The antibody in this study covers a short helix and the neighboring strands and loop of a glutaredoxin domain-containing protein from Actinomycetota. This surface mixes exposed hydrophobic side chains with charged ones, mostly acidic. Structures and binding outcomes here are all computed, and none has been tested experimentally.

Target: MSEVIFYGADWCSDCRRSKAQLNELGVKYELRDVEKEPEFAIQSELVAGRKNIPVILFEDGKFLVEPSNIQLADALRERGLIA

Starting antibody Fv: VH: DVQLQESGPSLVKPSQTLSLTCSVTGDSVTSDAWSWIRKFPGNRLEYMGYVYGEDYTFYNPSLKSRISITRDTSKNQYYLDLNSVTTEDTATYYCANRIKTYWGQGTLVTVSA VL: DIVLTQSPATLSVTPGNSVSLSCRASQSIPGFIHWYQQKSHESPRLLIKYVSRRLSGIPSRFRGRGRGTRFRLSINSVETEDFGMYFCQQGDRSLITFGGGTKLEIK

Predicted structure:
């Protein structure tokens, strides 16, 4: 069902940029706020091996950390989430 | 290189409190989420809970009324207290960190009259 | 709680042959399946996190795949050191849970 997990925080400008990109492209994602939920902070660091956000996790277990818009679009296209 | 070592009694009587210590070297008990996991006879694993950050704890709901996980940063140790044990609490107990995924050797605790 | 069902319970194999171990989740989980190995008298060791990511030092003959509710661990050309218990584990949104395990034993 949910194909994209997004770990981030409201204060994070890269998080806001990547969320805006997902919204513009019409991609559904589950937002996990690492500031509001300590469990999500743990998960984000376990996924990425570092504390940097956003961390974007795909269904196949692959992930991106602080991606450019080009990197995120390529990963989405590769997975058939956009054209 | 991170090492974790469980210590405590191997035999506890029913209704008493099971108390275990995990001694950590090579990392700080403040730098990860520090867990207790147990393995029952028959190879069933159960996640018991963790301590994380300053004061955050998570406990398995099935244990919530009986479990406490605490730490002592000056000794670089963290602890399990499990109250009111029964023979069903007989298991091998492991400490582990969640992000770096190191595990202790495990310690068998038998609950018997 | 998310229930993980591992099959088969026991898998007998001659070294050199390949095997696939199954882990099925009671509901869809996004990429949060991890695989542990536990040999006799040892603690569990994490082999693979997030479906397919081998940890450092884990031989390439171990491979994970799957999505949704169905996940598999493959071991190509099983070696004698591979015998033992294998557990899948998940921790998405809820209490961390483990599968019941698959015992890999020599045929």
């Amino acid at each position: 069902m949910s194909e994209v997990i997004f770990y981030g925080a409201d204060w994070c400008s890269d998080c806001r940029r990547s969320k805006a990109q997902l919204n513009e492209l019409g991609v559904k994602y589950e937002l996990r706020d690492v500031e509001k939920e300590p469990e999500f902070a743990i998960q984000s660091e376990l996924v990425a091996g570092r504390k940097n956000i956003p961390v974007i996790l795909f269904e196949d277990g692959k992930f991106l950390v602080e991606p450019s818009n080009i990197q995120l679009a390529d990963a989405l296209r590769e997975r058939g989430l956009i054209a | 290189d991170v090492q974790l070592q469980e210590s405590g009694p191997s035999l506890v009587k029913p209704s008493q409190t099971l108390s275990l210590t995990c001694s950590v070297t090579g990392d700080s008990v403040t730098s990860d989420a520090w867990s207790w996991i147990r393995k029952f006879p028959g190879n069933r694993l159960e996640y018991m809970g963790y301590v994380y950050g300053e004061d955050y704890t998570f406990y398995n709901p099935s244990l919530k009324s009986r479990i406490s996980i605490t730490r002592d940063t000056s000794k670089n140790q963290y602890y399990l207290d499990l109250n009111s044990v029964t023979t069903e609490d007989t298991a091998t107990y492991y400490c582990a960190n969640r992000i770096k995924t190191y595990w202790g050797q495990g310690t068998l605790v038998t609950v018997s009259a | 709680d998310i229930v993980l069902t591992q099959s088969p319970a026991t898998l007998s194999v001659t070294p050199g042959n390949s095997v696939s171990l199954s882990c099925r989740a009671s509901q869809s989980i996004p990429g949060f399946i991890h695989w542990y190995q536990q040999k006799s008298h040892e603690s569990p060791r994490l082999l693979i996190k997030y479906v397919s990511r081998r940890l450092s030092g884990i031989p390439s003959r171990f491979r994970g795949r799957g999505r949704g509710t169905r996940f598999r661990l493959s071991i190509n050309s099983v070696e004698t050191e591979d015998f033992g218990m294998y557990f899948c584990q998940q921790g998405d949104r809820s209490l961390i849970t483990f599968g019941g395990g698959t015992k890999l034993e020599i045929k």

Numbering runs sequentially along each chain. At the start, the heavy chain surrounds the target's P38, E39 and I42, while the light chain covers the helix end at L46 and V47 and reaches across the strands. Each candidate is made from, and compared with, the baseline, meaning the best design so far.

## Candidate 1

Binding is evaluated for light-chain P30->E + F32->M, which is predicted to hurt it greatly. In the baseline, these CDR-L1 residues rest against the target, the proline on I5 and the phenylalanine on Q43 and L57. The candidate has no reliable pose. Trading two rings for flexible side chains may loosen the fit, but neither replacement can be blamed alone.

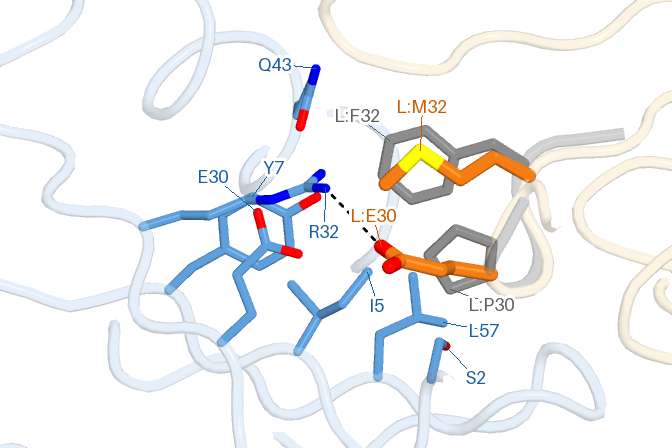
Light-chain P30->E + F32->M near target I5, Q43 and L57, with old side chains gray, new ones orange and target residues blue. The close-ups each come from a single predicted structure, whose polar contacts are dashed; the discussion ignores those that don't recur across predictions.

## Candidate 2

The predicted affinity of heavy-chain R98->K + light-chain K49->W comes out far behind the baseline. The CDR-H3 arginine forms a salt bridge with target E39 and lies against I42, while the framework lysine hydrogen-bonds to the backbone of target L46. Lysine keeps arginine's charge without its broad, flat tip, and tryptophan adds bulk. Either could matter, and no dependable pose emerges to tell us which.

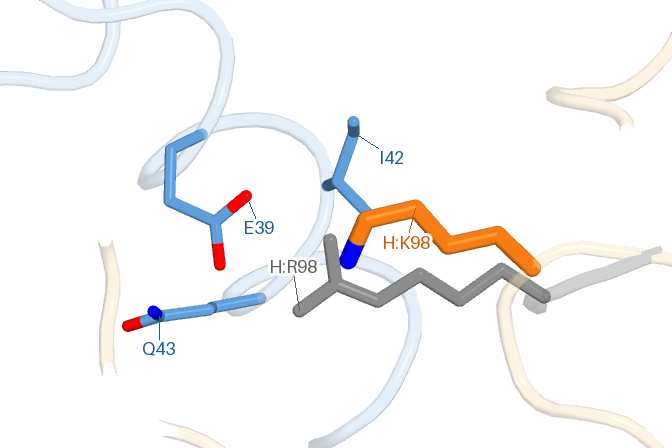
Heavy-chain R98->K, overlaid on the baseline pose beside target E39, I42 and Q43.

## Candidate 3

With light-chain F32->H + D92->N, the modelled interaction is strengthened. Histidine keeps the phenylalanine's packing on target Q43 and L57 and adds a hydrogen bond to Y7. In CDR-L3, asparagine exchanges a salt bridge with target R32 for a hydrogen bond, and its backbone bonds to R32 and Q43. This partly polar patch seems to suit hydrogen-bonding groups, though the credit belongs to the pair. Both enter the baseline.

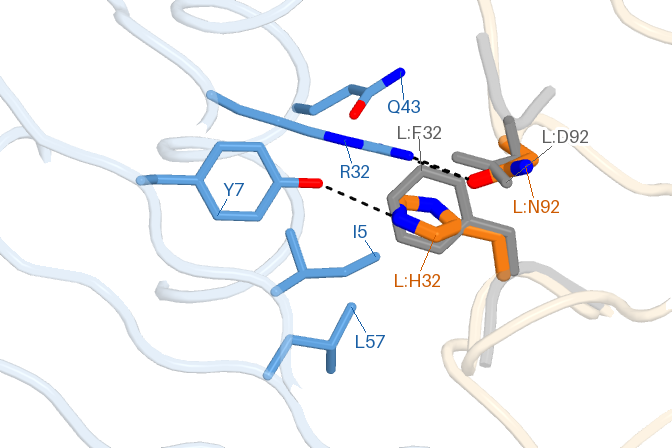
Light-chain F32->H + D92->N with target Y7, R32, Q43 and L57.

## Candidate 4

Light-chain G91->T is predicted to help binding. This CDR-L3 position hydrogen-bonds through its backbone to target Q43 both before and after. Meanwhile, light-chain H32 loses its packing on Q43, and light-chain N92 its backbone bond to target R32, so the contacts do not explain the gain. Threonine may steady the loop, being less flexible than glycine. It is carried forward.

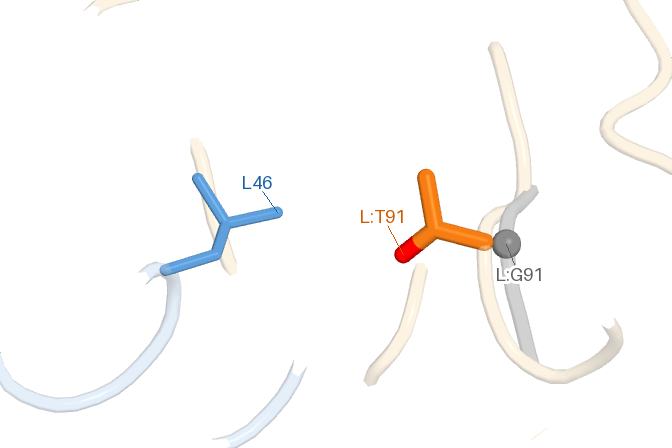
Light-chain G91->T beside target L46.

## Candidate 5

Heavy-chain T101->R + light-chain G31->L + S52->V falls far behind the baseline in predicted affinity. Arginine turns a glancing contact with target L46 into packing. Leucine meets target L57 but gives up glycine's backbone hydrogen bond with E59, and valine loses serine's bond to K62. Light-chain H32 and Y50 both come off L57, which suggests that the leucine crowds out its neighbors.

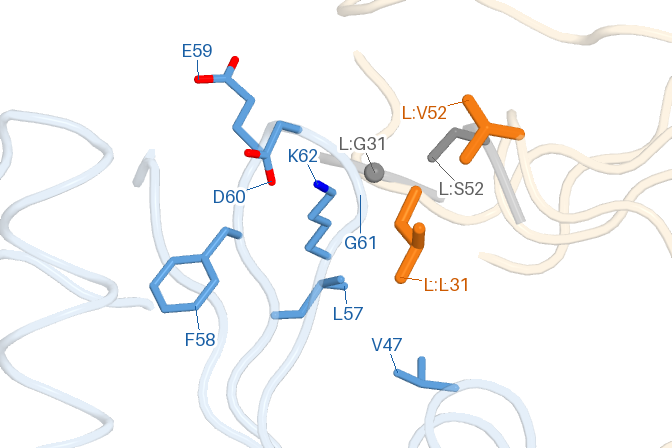
Light-chain G31->L + S52->V near target L57, E59 and K62.

## Candidate 6

With light-chain S94->A, the computed interaction is preserved. Either small CDR-L3 side chain lies against target E39, so the serine hydroxyl appears dispensable. A tie leaves the baseline unchanged.

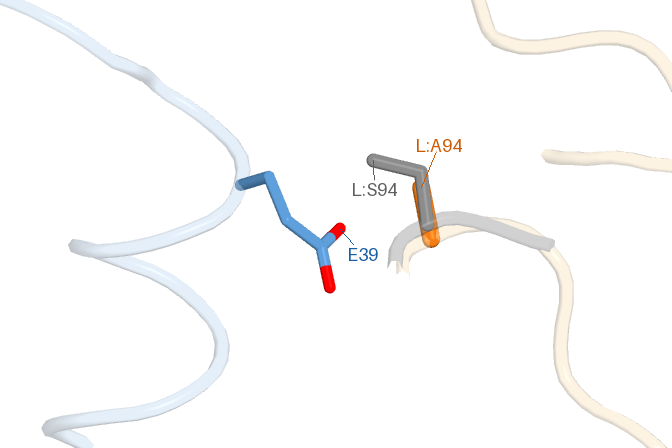
Light-chain S94->A next to target E39.

## Candidate 7

Heavy-chain T101->S + light-chain P30->K neither helps nor hurts predicted binding. Serine drops a marginal contact with target L46. Lysine keeps proline's packing on target I5 and forms a salt bridge with E30, but also approaches the positive R32, and light-chain G31 loses its bond with target E59. Attraction and repulsion may cancel where the target's opposite charges sit so close together.

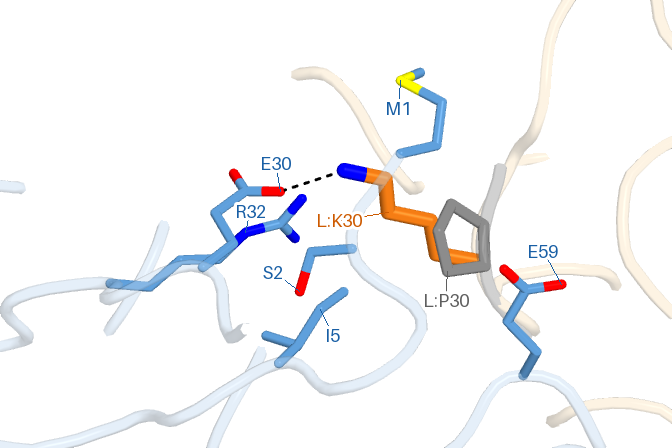
Light-chain P30->K among target I5, E30 and R32.

## Candidate 8

For heavy-chain A33->R + Y50->K + light-chain S28->R, predicted affinity comes out far behind. In the baseline, the alanine and tyrosine cover target I42, and the tyrosine hydrogen-bonds to E39. The candidate binds in a different modelled pose, with heavy-chain R33 paired to target E30 and E37 and heavy-chain K50 to E30. Light-chain position 28 loses its contact with target M1. Long, charged side chains probably fit poorly around I42, and the new salt bridges do not compensate.

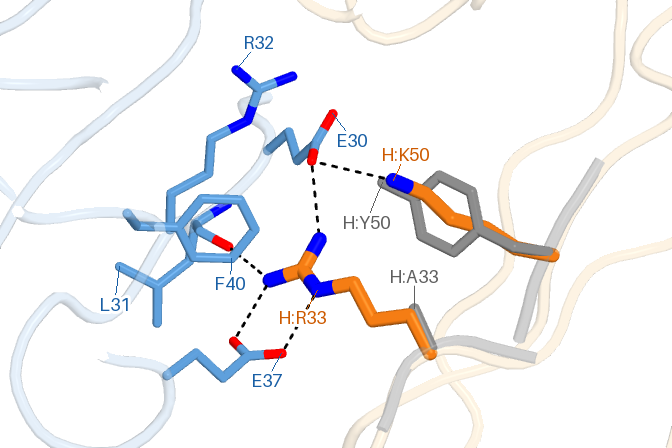
Heavy-chain A33->R + Y50->K near target E30, E37 and F40, with the baseline antibody overlaid on the new pose.

## Candidate 9

With light-chain Y50->F + V51->I + R53->S, the modelled interaction is strengthened. All lie in CDR-L2. Phenylalanine covers target L46, V47, L57 and G61 just as tyrosine does, and isoleucine keeps valine's contact with D60 but not G61. Serine gives up arginine's backbone bond to target V47 and its packing on F63.

Nearby, light-chain T91 now packs on target L46 and light-chain H32 returns to Q43, although several other contacts disappear. A ring without a hydroxyl may suit this hydrophobic patch, but no replacement is tested alone. All three join the baseline.

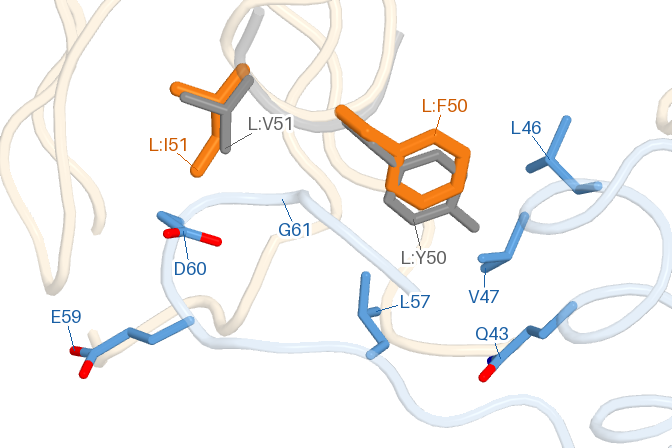
Light-chain Y50->F + V51->I against target L46, V47, L57, D60 and G61.

## Candidate 10

Light-chain S28->H + S52->W leaves predicted binding about level. Histidine goes beyond serine's faint touch on target E59, hydrogen-bonding to it and packing on E59 and M1. Tryptophan swaps a hydrogen bond to target K62 for packing on G61 and K62. Light-chain G31 loses its bond with E59, so these additions may only offset the losses.

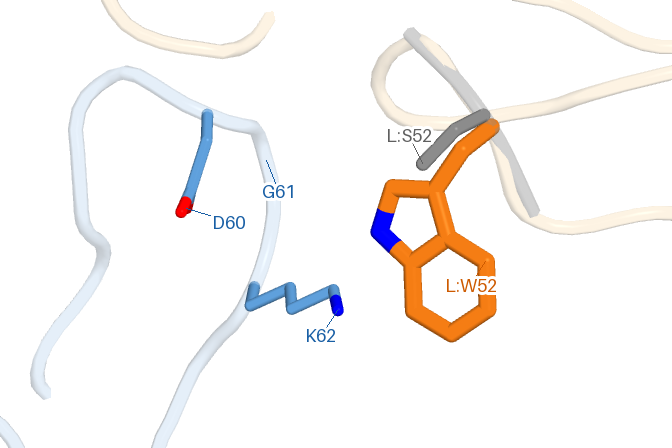
Light-chain S52->W beside target D60, G61 and K62.

## Candidate 11

The predicted affinity of light-chain G31->L alone falls far short of the baseline. Leucine replaces the backbone bond to target E59 with packing on V47, L57 and G61, while light-chain F50 loses L57 and G61 and light-chain I51 loses D60. Candidates 7 and 10 lose the same backbone bond without an overall cost, so crowding is the likelier cause. This replacement could also account for candidate 5.

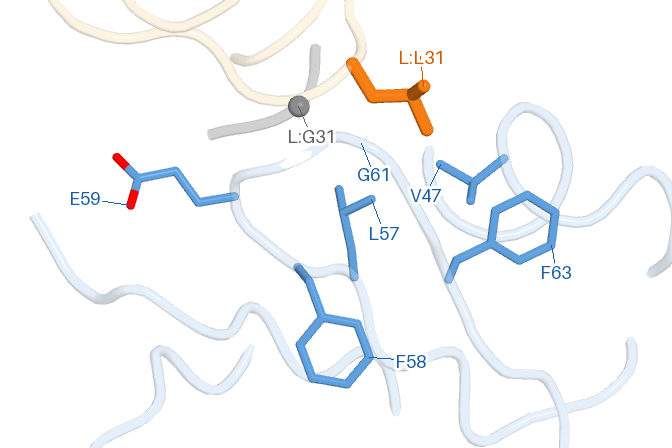
Light-chain G31->L among target V47, L57, E59 and G61.

## Candidate 12

With light-chain H32->V, the computed interaction is greatly weakened. Histidine hydrogen-bonds to target Y7 and rests on Q43, whereas valine only grazes Y7 and L57. Light-chain G31, F50 and S52 also lose contacts. Valine seems too short to fill the site, and its side chain cannot hydrogen-bond.

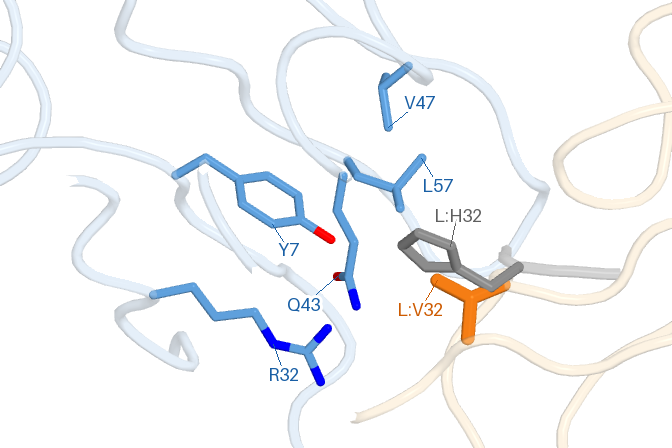
Light-chain H32->V near target Y7, Q43 and L57.

## Candidate 13

Heavy-chain Y56->R + light-chain S52->A makes no clear difference to predicted binding. Arginine lies against target P38 in CDR-H2 as tyrosine does, presumably using its long carbon chain. Alanine forfeits the hydrogen bond to target K62, and light-chain T91 loses its bond to Q43. Both replaced positions appear tolerant.

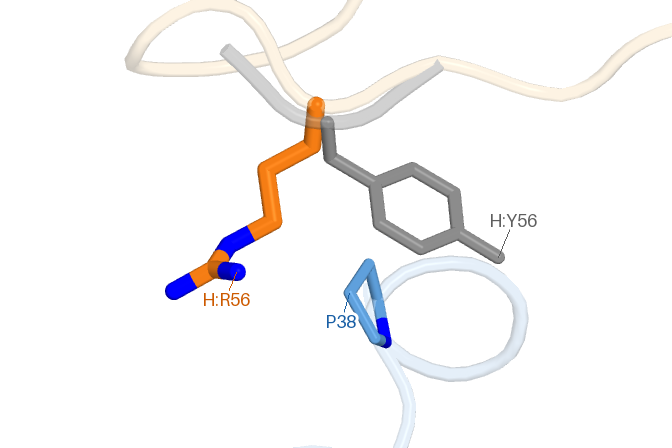
Heavy-chain Y56->R against target P38.

## Candidate 14

Light-chain P30->N + I51->H comes out behind the baseline in predicted affinity. Asparagine stays on target I5 and adds a hydrogen bond to R32. Histidine stays on D60, reaches G61 and bonds to the backbone of E59. However, light-chain G31, H32 and F50 lose contacts with target E59, Q43 and G61, respectively. The new bonds may come at the expense of the surrounding fit.

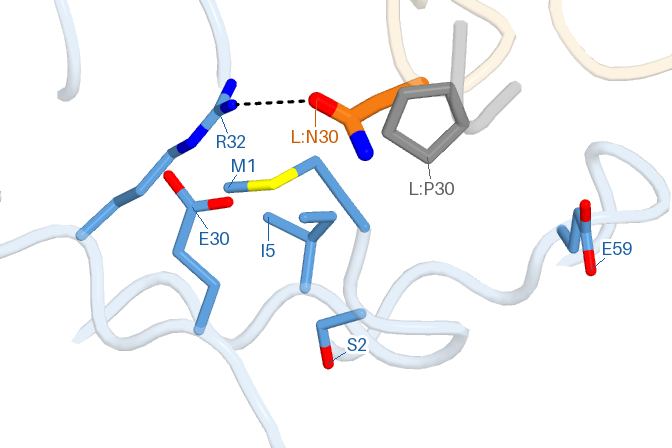
Light-chain P30->N near target I5, R32 and E59.

## Candidate 15

With heavy-chain Y52->F, the modelled interaction is preserved. Both CDR-H2 rings cover target P38 and I42, which suggests that the ring does the work and the hydroxyl adds little.

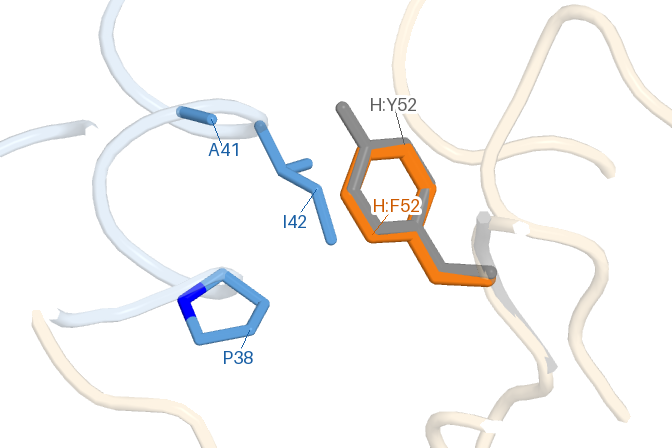
Heavy-chain Y52->F over target P38, A41 and I42.

## Candidate 16

Heavy-chain R98->L + light-chain F50->Y + S94->A is predicted to hurt binding severely. Leucine loses arginine's salt bridge to target E39 and its packing on I42, merely brushing L46. Heavy-chain Y50 and I99 also let go of E39 and I42, respectively. The new tyrosine leaves target L57 but bonds to the backbone of V47, and alanine stays on E39, adding a backbone bond. Since this tyrosine serves in earlier baselines and the alanine is neutral alone, losing the arginine is the likeliest cause.

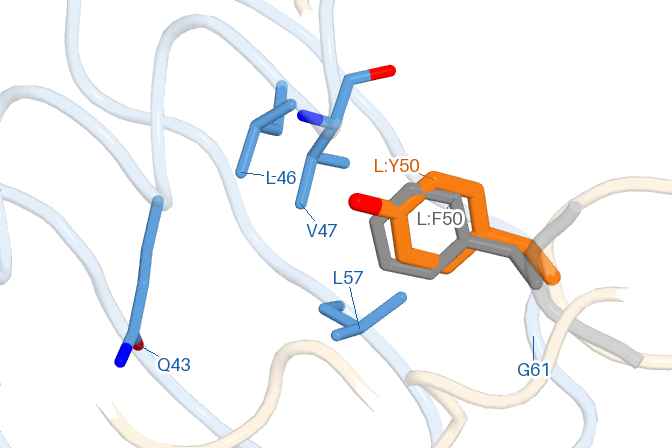
Light-chain F50->Y near target L46, V47, L57 and G61.

## Candidate 17

The predicted affinity of light-chain H32->Y + F50->D + S94->W lands far behind the baseline. The original residues engage target Y7 and Q43, the L46/V47/L57 patch, and E39, respectively. The candidate yields no trustworthy pose. Aspartate puts a charge against hydrophobic surface and the larger rings may crowd their sites, but these effects cannot be separated.

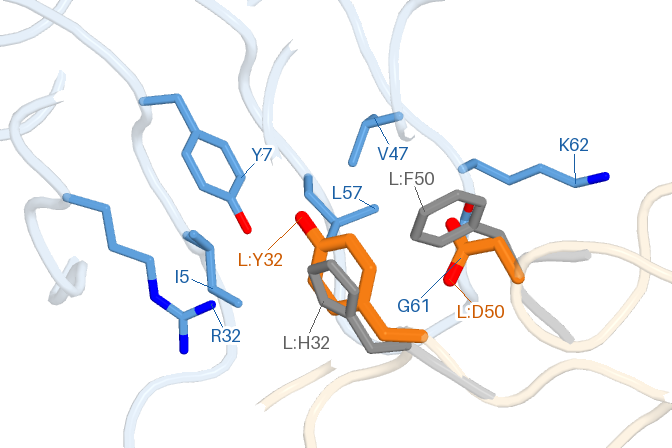
Light-chain H32->Y + F50->D, overlaid on the baseline pose near target Y7, V47 and L57.

## The resulting design

Candidate 9 is the best overall, with a confidently modelled interface and predicted binding far better than the start. It carries light-chain F32->H + Y50->F + V51->I + R53->S + G91->T + D92->N, and its heavy chain is unchanged.

Final sequence: VH: DVQLQESGPSLVKPSQTLSLTCSVTGDSVTSDAWSWIRKFPGNRLEYMGYVYGEDYTFYNPSLKSRISITRDTSKNQYYLDLNSVTTEDTATYYCANRIKTYWGQGTLVTVSA VL: DIVLTQSPATLSVTPGNSVSLSCRASQSIPGHIHWYQQKSHESPRLLIKFISSRLSGIPSRFRGRGRGTRFRLSINSVETEDFGMYFCQQTNRSLITFGGGTKLEIK

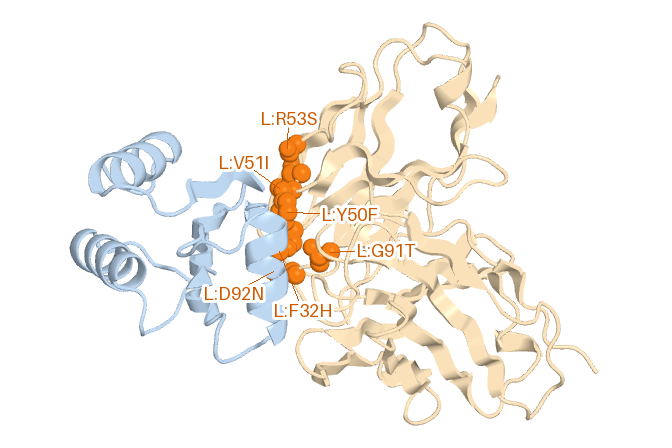
The final complex, with the target pale blue, the antibody pale orange and side chains that differ from the start as orange spheres.

## What this target wants

On the helix, the predictions favor enclosing target P38 and I42 with small heavy-chain A33, aromatic rings at heavy-chain 50 and 52, and heavy-chain I99. Target E39 pairs with heavy-chain R98, which is worth keeping, although it is only ever replaced in combination.

Across the rest of the site, they favor phenylalanine at light-chain 50 over target L46, V47 and L57, with glycine at light-chain 31 leaving it room. Histidine at light-chain 32, threonine at 91 and asparagine at 92 suit the more polar region around target Y7, R32 and Q43. Light-chain R67 retains a salt bridge to target E59. Heavy-chain 56 and light-chain 52 accept varied side chains, and light-chain 94 takes serine or alanine.

The predictions argue against bulk at light-chain 31, valine at light-chain 32 and, less directly, new charges aimed at the hydrophobic patches. An added contact deserves caution whenever it displaces neighbors that already fit.